Mutating a nanobody against a DUF1934 domain-containing protein

The target is a DUF1934 domain-containing protein from Clostridiaceae: MENKRLISVKTKQLIDGQEETIELISEGIYYKDNDVYIAEYDESEISGMEGTRTTLVIGRDSLNIIRRGTTTSDLRFKKGESHTAFYTTPYGALEITISTNQVNIEADEKGAKVYLEYKMHATGLDPIINKLELNIK

The starting nanobody, numbered sequentially rather than by an antibody scheme: EVQLVESGGGLVQPGRSLTLSCAASGFTFMSNLMGWYRQAPGKQRELVAAIQGGSTTYADSVKGRFTISRDNAKNSIYLQMNSLRPEDTALYYCARVYLSVIAPRLDVWGQGTQVTVSS

This is the structural model for those sequences.
């Protein structure tokens, strides 16, 4: 299929000066819609979000991660923006705050590379520094 | 492998106190997000308290009565439960919470520890 792609997402979290790395690779679809690129894939048991459909909206200077199903969230990453979102999971909902420090995006009809640096925390808890790399081929 | 073992539950009268303990092994976690959850019969599992580094948060129903704490040397967390009420009756679990954009999950490894508050 022409729009089938492998979608790789890797995150690094800095906890007590130690890096933890998580990488997930999914098969999905990738296409252009107006001025943005869209990627869609089904989450699996490995991500802990089985039954969730994830949509990535890849703009010129922003990434949105939209989840619907067993997990519901709407996350936006754009340099200098902060927002509060809810993760709704089978074990409860968490209010989180995301503050985006850096966004680098290279995308065309063949695929995309996205780099994010952001702070993330649940309400009342200290922020954790995160780095995310998205690669669609 | 990660293991989480809860202890300290029991049968107590309303107004009394209990301390729950959770020992973790199988990973180095100093600033991981750890939480206490509870599940009463016929109800959904709910967050009671959470701790990450030096920061804590509590469900409204237990705020002011329960205190979560951590002992990094013993790789353990605790829940001090004061002024217990019958509605606190539940099976209590500790869990590691992954706050991740790509792989959020809850690791719950034990059978929990039962707290029963009866008048």

Every structure here is a computer model, and every effect on binding is predicted from those models rather than measured.

The first mutant combines N32Y and I102G, and it is expected to hurt binding. In the starting nanobody, Asn32 in CDR1 only grazes target Ile15, while Ile102 in CDR3 nestles against Val9, Thr11, Ile22 and Leu24 on the target's strands. The mutant cannot be placed reliably. Glycine has no side chain to cover that mostly hydrophobic patch, a plausible cause, although this pair alone cannot separate the two mutations.

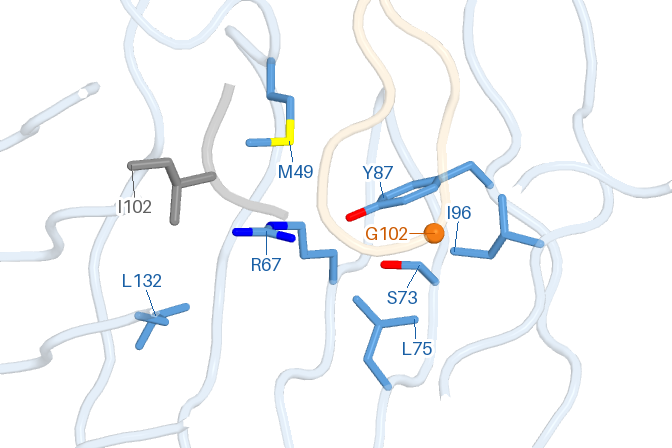
I102G overlaid on the earlier pose, with the old side chain gray, the new residue orange and target residues, including Met49, Arg67 and Tyr87, blue. Dashes in these pictures mark polar contacts in a single prediction; some don't hold up in repeat predictions, and the text doesn't count them.

R105H, in CDR3, is expected to make little difference, so arginine stays. Arg105 skims target Tyr91, whereas histidine rests on the target's helical Ile46 and Ser47 and hydrogen bonds to the Ile46 backbone. Other packing appears too, but binder Ser100 loses its backbone hydrogen bond to target Tyr87, so gains and losses may cancel.

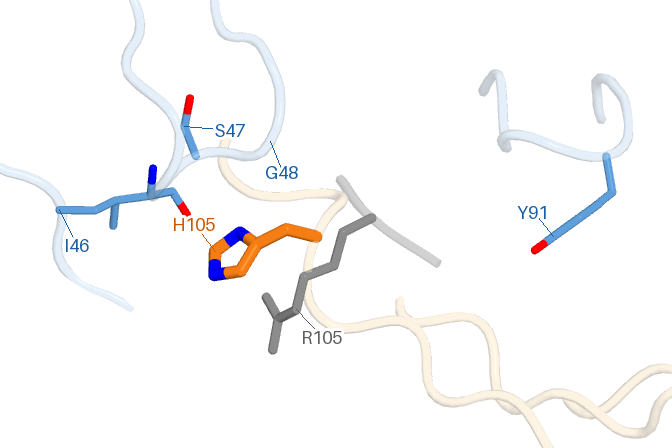
R105H beside target Ile46, Ser47, Gly48 and Tyr91.

Together, S100T and V101L in CDR3 are expected to hurt badly. Their backbones originally hydrogen bond to target Tyr87 and Arg67, respectively, and Val101 sits among target Leu75, Phe77, Tyr118, Met120 and Leu132. Both replacements add bulk, perhaps more than this site accepts, but there is no trustworthy model of the mutant complex to confirm it.

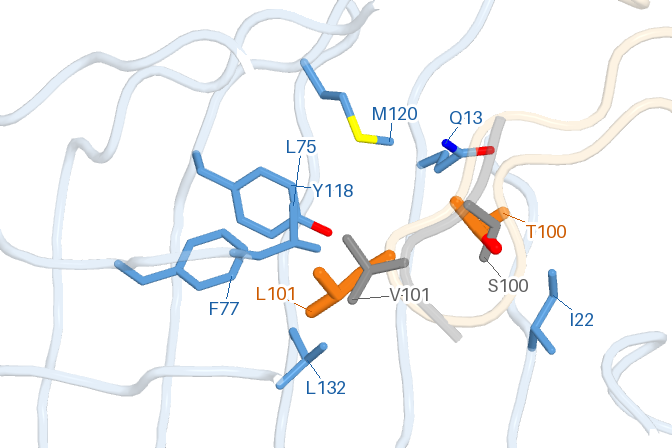
S100T and V101L with target residues including Leu75, Phe77 and Tyr118.

Pairing S55F in CDR2 with S100L is also expected to hurt a great deal. Binder Ser55 touches target Leu125 and hydrogen bonds to the Asp126 backbone, while Ser100 bonds to target Tyr87. Large hydrophobic groups may not fit where these small polar ones do, though the mutant's position is too uncertain to tell.

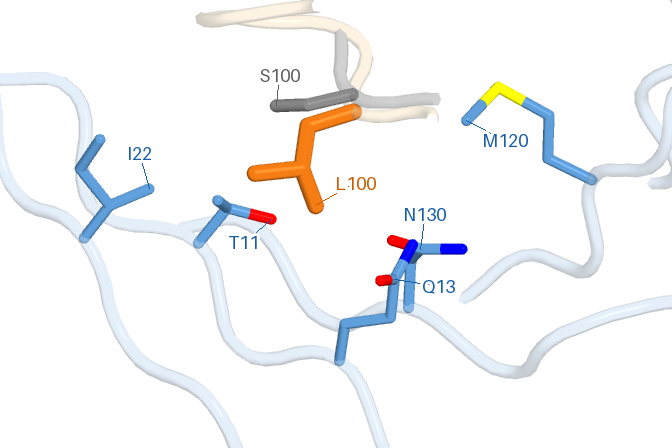
S100L near target Thr11, Gln13, Ile22 and Met120.

S31R in CDR1 and L106Y in CDR3 leave predicted binding about level, and neither is kept. Arginine reaches target Ile15 and Asp16, which serine only brushes, and hydrogen bonds to Gln18. Meanwhile, Tyr106 gives up leucine's packing on target Tyr91 for glancing contacts, possibly offsetting that gain.

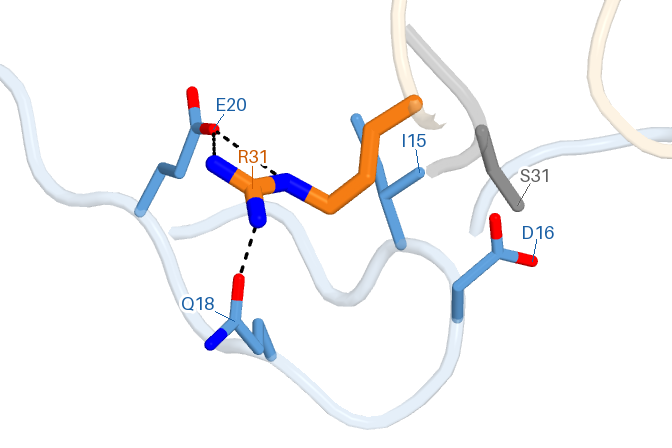
S31R alongside target Ile15, Asp16, Gln18 and Glu20.

The next mutant carries Q52V in CDR2 and P104I in CDR3, and is expected to help, becoming the best design so far. Binder position 52 moves from target Leu125 and Ile128 to Leu94. Ile104 keeps proline's contacts with target Met49 and Tyr87, adds Tyr91 and forms a backbone hydrogen bond with Ser47, perhaps because isoleucine has the backbone NH that proline lacks. Binder Met30 also shifts from target Asp16 to Asp126, which binder Ser55 releases. Either mutation could be responsible for the gain.

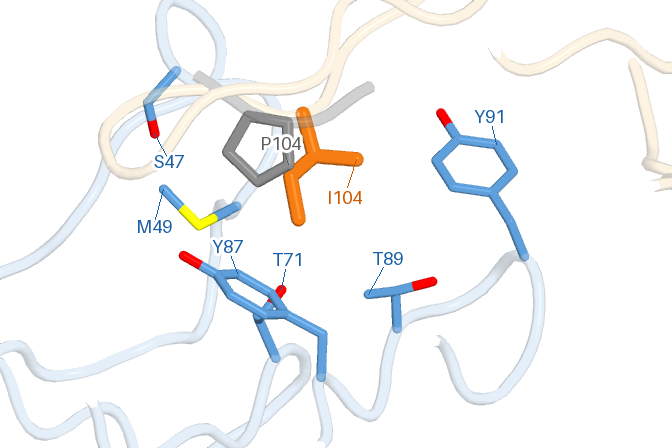
P104I with target Ser47, Met49, Tyr87 and Tyr91.

No real change is expected from adding S31A and L99M, so both are set aside. Alanine touches target Ile128 just as Ser31 now does. In CDR3, Met99 preserves leucine's backbone hydrogen bond to target Gln13 and its packing on Leu94 and Met120, adding Ile96. Either hydrophobic side chain seems to serve.

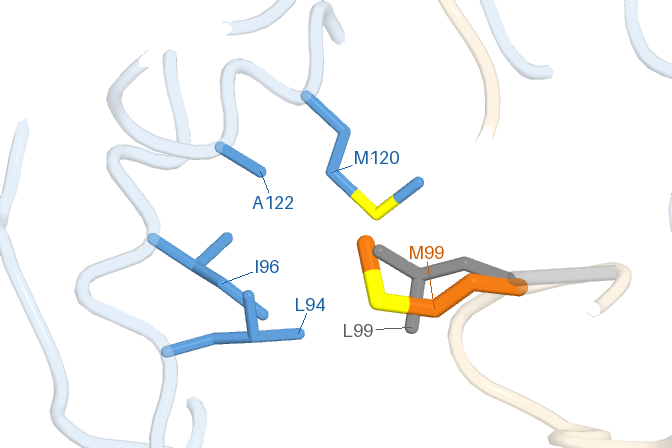
L99M among target Leu94, Ile96, Met120 and Ala122.

V52I with R96Y is expected to hurt severely. Binder Val52 leans on target Leu94, and Arg96 in CDR3 forms a salt bridge with target Glu20. Tyrosine cannot supply that charge, and isoleucine may crowd its site, but without a dependable bound structure the cause stays open.

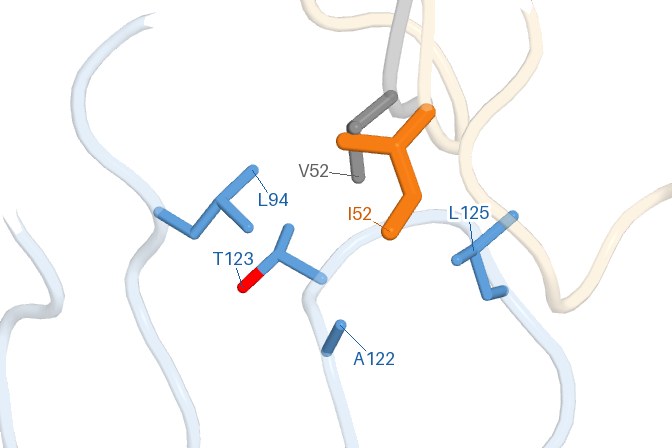
V52I overlaid on the earlier pose, near target Leu94, Ala122 and Leu125.

Two CDR1 mutations, S31D and N32T, are together expected to hurt. Binder position 31 trades target Ile128 for Leu125, which position 32 still only grazes. The likelier costs lie elsewhere: binder Met30 loses its packing and backbone bond with target Asp126, and Arg96 loses its salt bridge. The new negative charge may sit poorly near that acidic target loop.

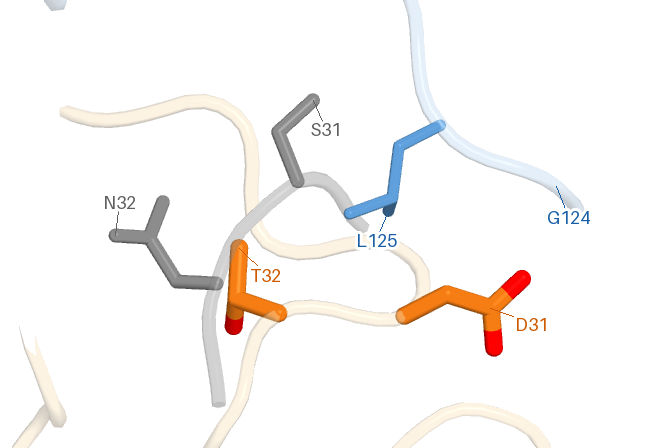
S31D and N32T by target Gly124 and Leu125, with the old binder overlaid on the new pose.

On its own, N32Y is expected to help, and it is carried forward. Where asparagine hardly reaches target Leu125, tyrosine lies against target Ile15 and hydrogen bonds to Glu20. A ring with a polar tip appears to suit these neighbors, even though binder Arg96 loses its salt bridge to Glu20. This points to I102G as the first mutant's problem, although the background has since changed.

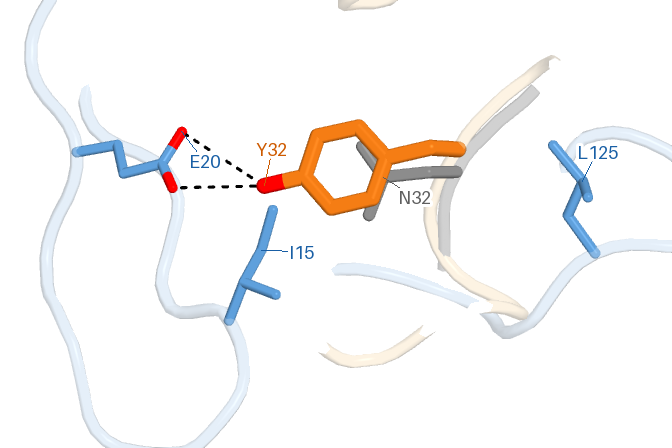
N32Y with target Ile15, Glu20 and Leu125.

L33F in CDR1 and L106I in CDR3 are expected to help further, and both join the best design so far. Phe33 retains leucine's contacts with target Leu94 and Leu125 and extends to Ala122. Ile106 settles onto target Tyr91, which Leu106 by now scarcely touches, and binder Val52 meets that ring too. Closer hydrophobic packing is a reasonable explanation.

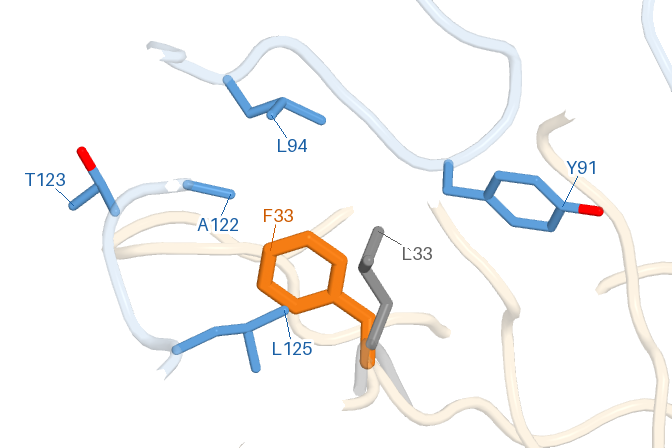
L33F amid target Tyr91, Leu94, Ala122 and Leu125.

Reversing one of those mutations with F33L is expected to be roughly neutral. Leucine still covers target Leu94 and Leu125 but misses Ala122, and binder Val52 slips off target Tyr91. The ring therefore seems dispensable, suggesting that L106I supplies much of the previous gain. Phe33 stays in the design.

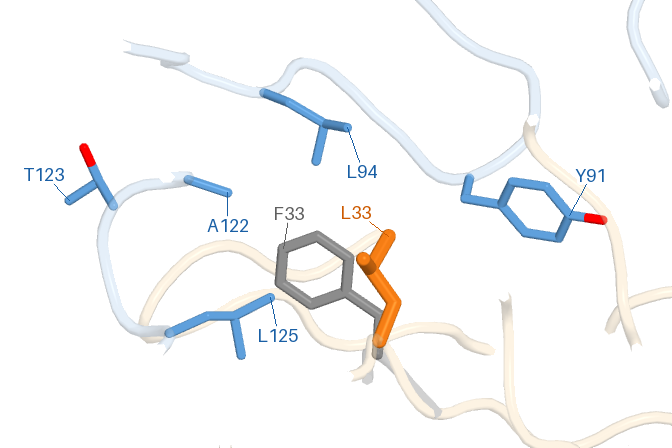
F33L amid target Tyr91, Leu94, Ala122 and Leu125.

Introducing two tryptophans, M30W in CDR1 and A50W in CDR2, is expected to hurt greatly. Ala50 only brushes target Tyr91, whereas Trp50 bonds to its backbone and presses on both it and Leu94. Trp30, however, loses methionine's packing on target Leu125 and Asp126 and the backbone bond to Asp126. The added bulk may unseat CDR1, since binder Thr28 and Ser31 also leave target Ile15.

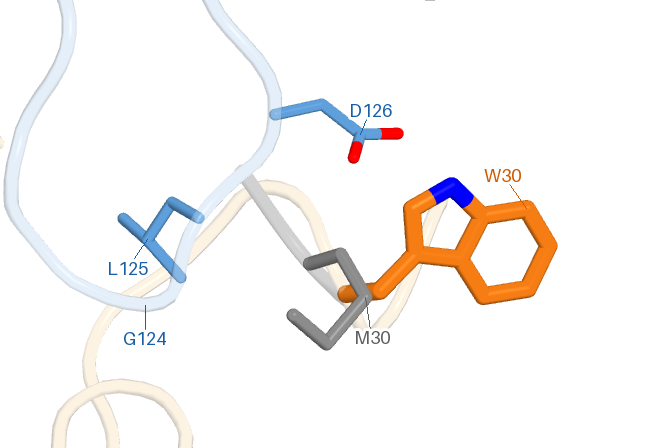
M30W next to target Gly124, Leu125 and Asp126.

The CDR3 pair L99D and R105Y is likewise expected to hurt sharply. Asp99 keeps the backbone bond to target Gln13 and contact with Met120, but loses Ile96. Tyr105 rests on target Ile22, abandoning the hydrogen bond that Arg105 now makes to the target's Ile46 backbone. Placing a charge on a hydrophobic surface is probably costly, though both mutations may contribute.

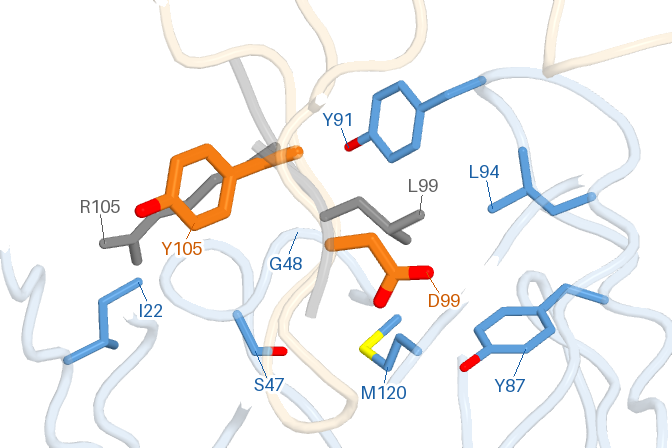
L99D and R105Y with target residues including Ile22, Ser47, Leu94 and Met120.

When F33L comes with V52Y, the mutant is expected to hurt a lot. Leu33 holds only target Leu94, while Tyr52 loses valine's contacts with target Tyr91 and Leu94 and finds no lasting replacement. Because F33L alone is about neutral, tyrosine is the likely cause, perhaps being too large for valine's space.

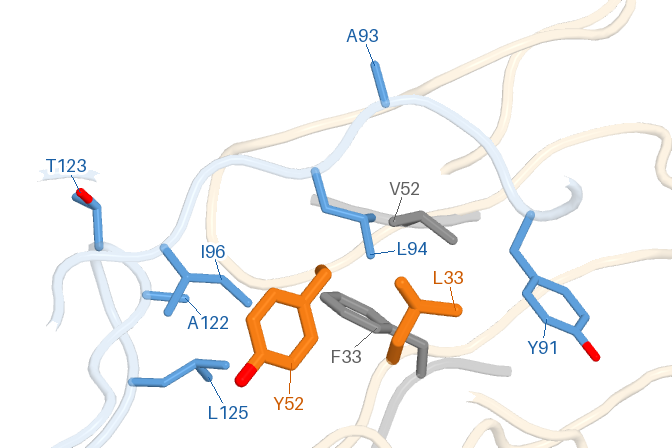
F33L and V52Y near target Tyr91, Leu94, Ala122 and Leu125.

I104F is expected neither to help nor to hurt, and isoleucine remains. Both residues make the backbone bond with target Ser47 and touch Thr89 and Tyr91, while phenylalanine exchanges Tyr87 for Leu94. Other binder contacts around Tyr91 rearrange, so this site appears able to accommodate either hydrophobic shape.

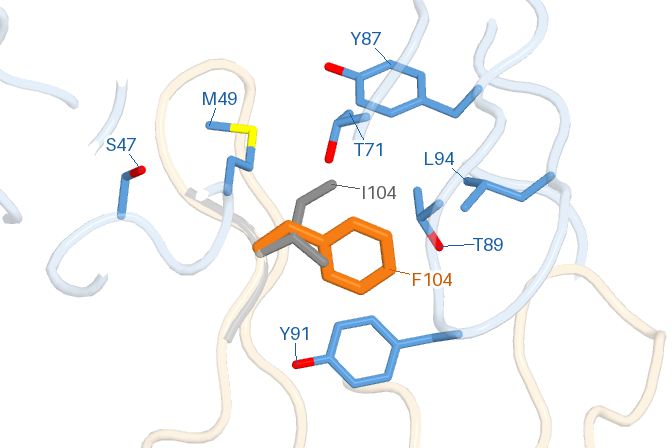
I104F with target Ser47, Tyr87, Thr89, Tyr91 and Leu94.

The single mutation M30F is expected to hurt. Phenylalanine preserves the packing and backbone bond with target Asp126 but loses Leu125. As tryptophan also sits poorly on this loop, flexible methionine may follow its surface better than a rigid ring can.

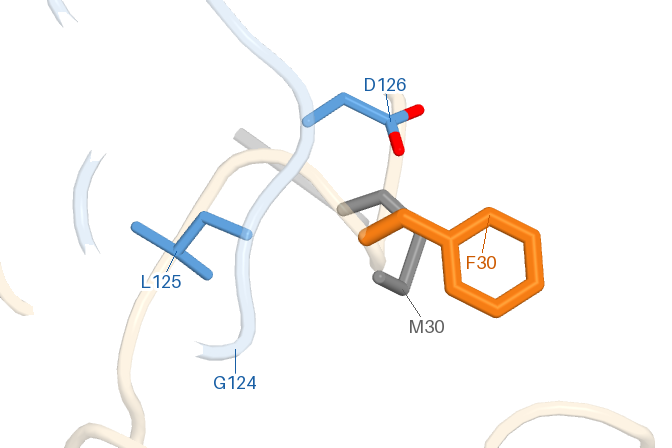
M30F beside target Gly124, Leu125 and Asp126.

Combining Y98M and R105Y in CDR3 is expected to hurt as well. Met98 keeps tyrosine's contact with target Ile22 but not Gln13, and Tyr105 again swaps the bond to target Ile46 for packing on Ile22. Binder Tyr32 also loses its hydrogen bond to target Glu20. These losses could explain the decline, but neither mutation is tested alone.

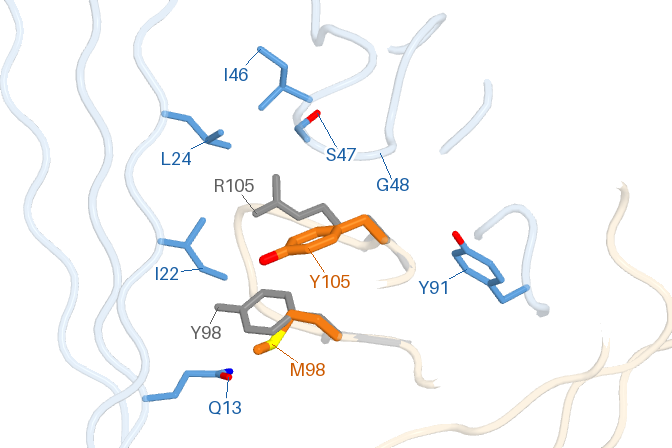
Y98M and R105Y with target residues including Gln13, Ile22 and Ile46.

The best design overall carries N32Y, L33F, Q52V, P104I and L106I, and is predicted to bind far better than the starting nanobody.

Its sequence is: EVQLVESGGGLVQPGRSLTLSCAASGFTFMSYFMGWYRQAPGKQRELVAAIVGGSTTYADSVKGRFTISRDNAKNSIYLQMNSLRPEDTALYYCARVYLSVIAIRIDVWGQGTQVTVSS

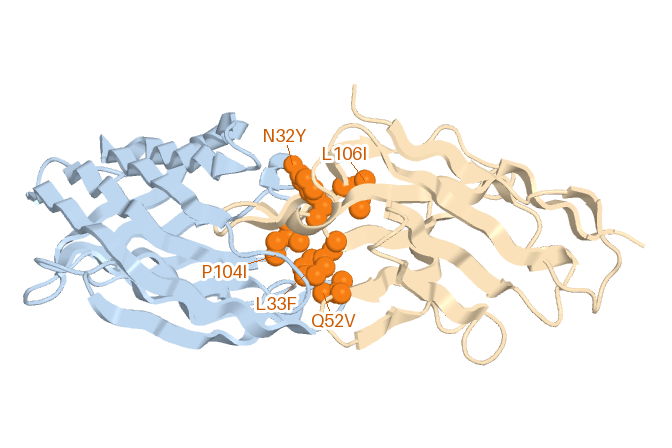
The whole final complex, with the target pale blue, the binder pale orange and side chains that differ from the start as orange spheres.

Against this target, the predictions favor a largely hydrophobic CDR3 held by backbone hydrogen bonds. Binder Leu99 covers target Ile96 and Met120, Val101 fits against target Leu75, Phe77 and Tyr118, and Ile102 covers the target patch around Val9 and Ile22. The backbones of binder positions 99, 101 and 104 bond to target Gln13, Arg67 and Ser47, respectively. Around target Tyr91, the models prefer the branched side chains of binder Val52, Ile104 and Ile106, with phenylalanine tolerated at 104.

In CDR1, they favor flexible Met30 on the target's Leu125 and Asp126 loop, Tyr32 spanning target Ile15 and Glu20, and leucine or phenylalanine at 33. They disfavor aromatic rings at binder positions 30 and 52. Judging only from paired mutations, they also argue against extra bulk at 100 and 101, a negative charge at 99, glycine at 102 and tyrosine in place of Arg96 or Arg105.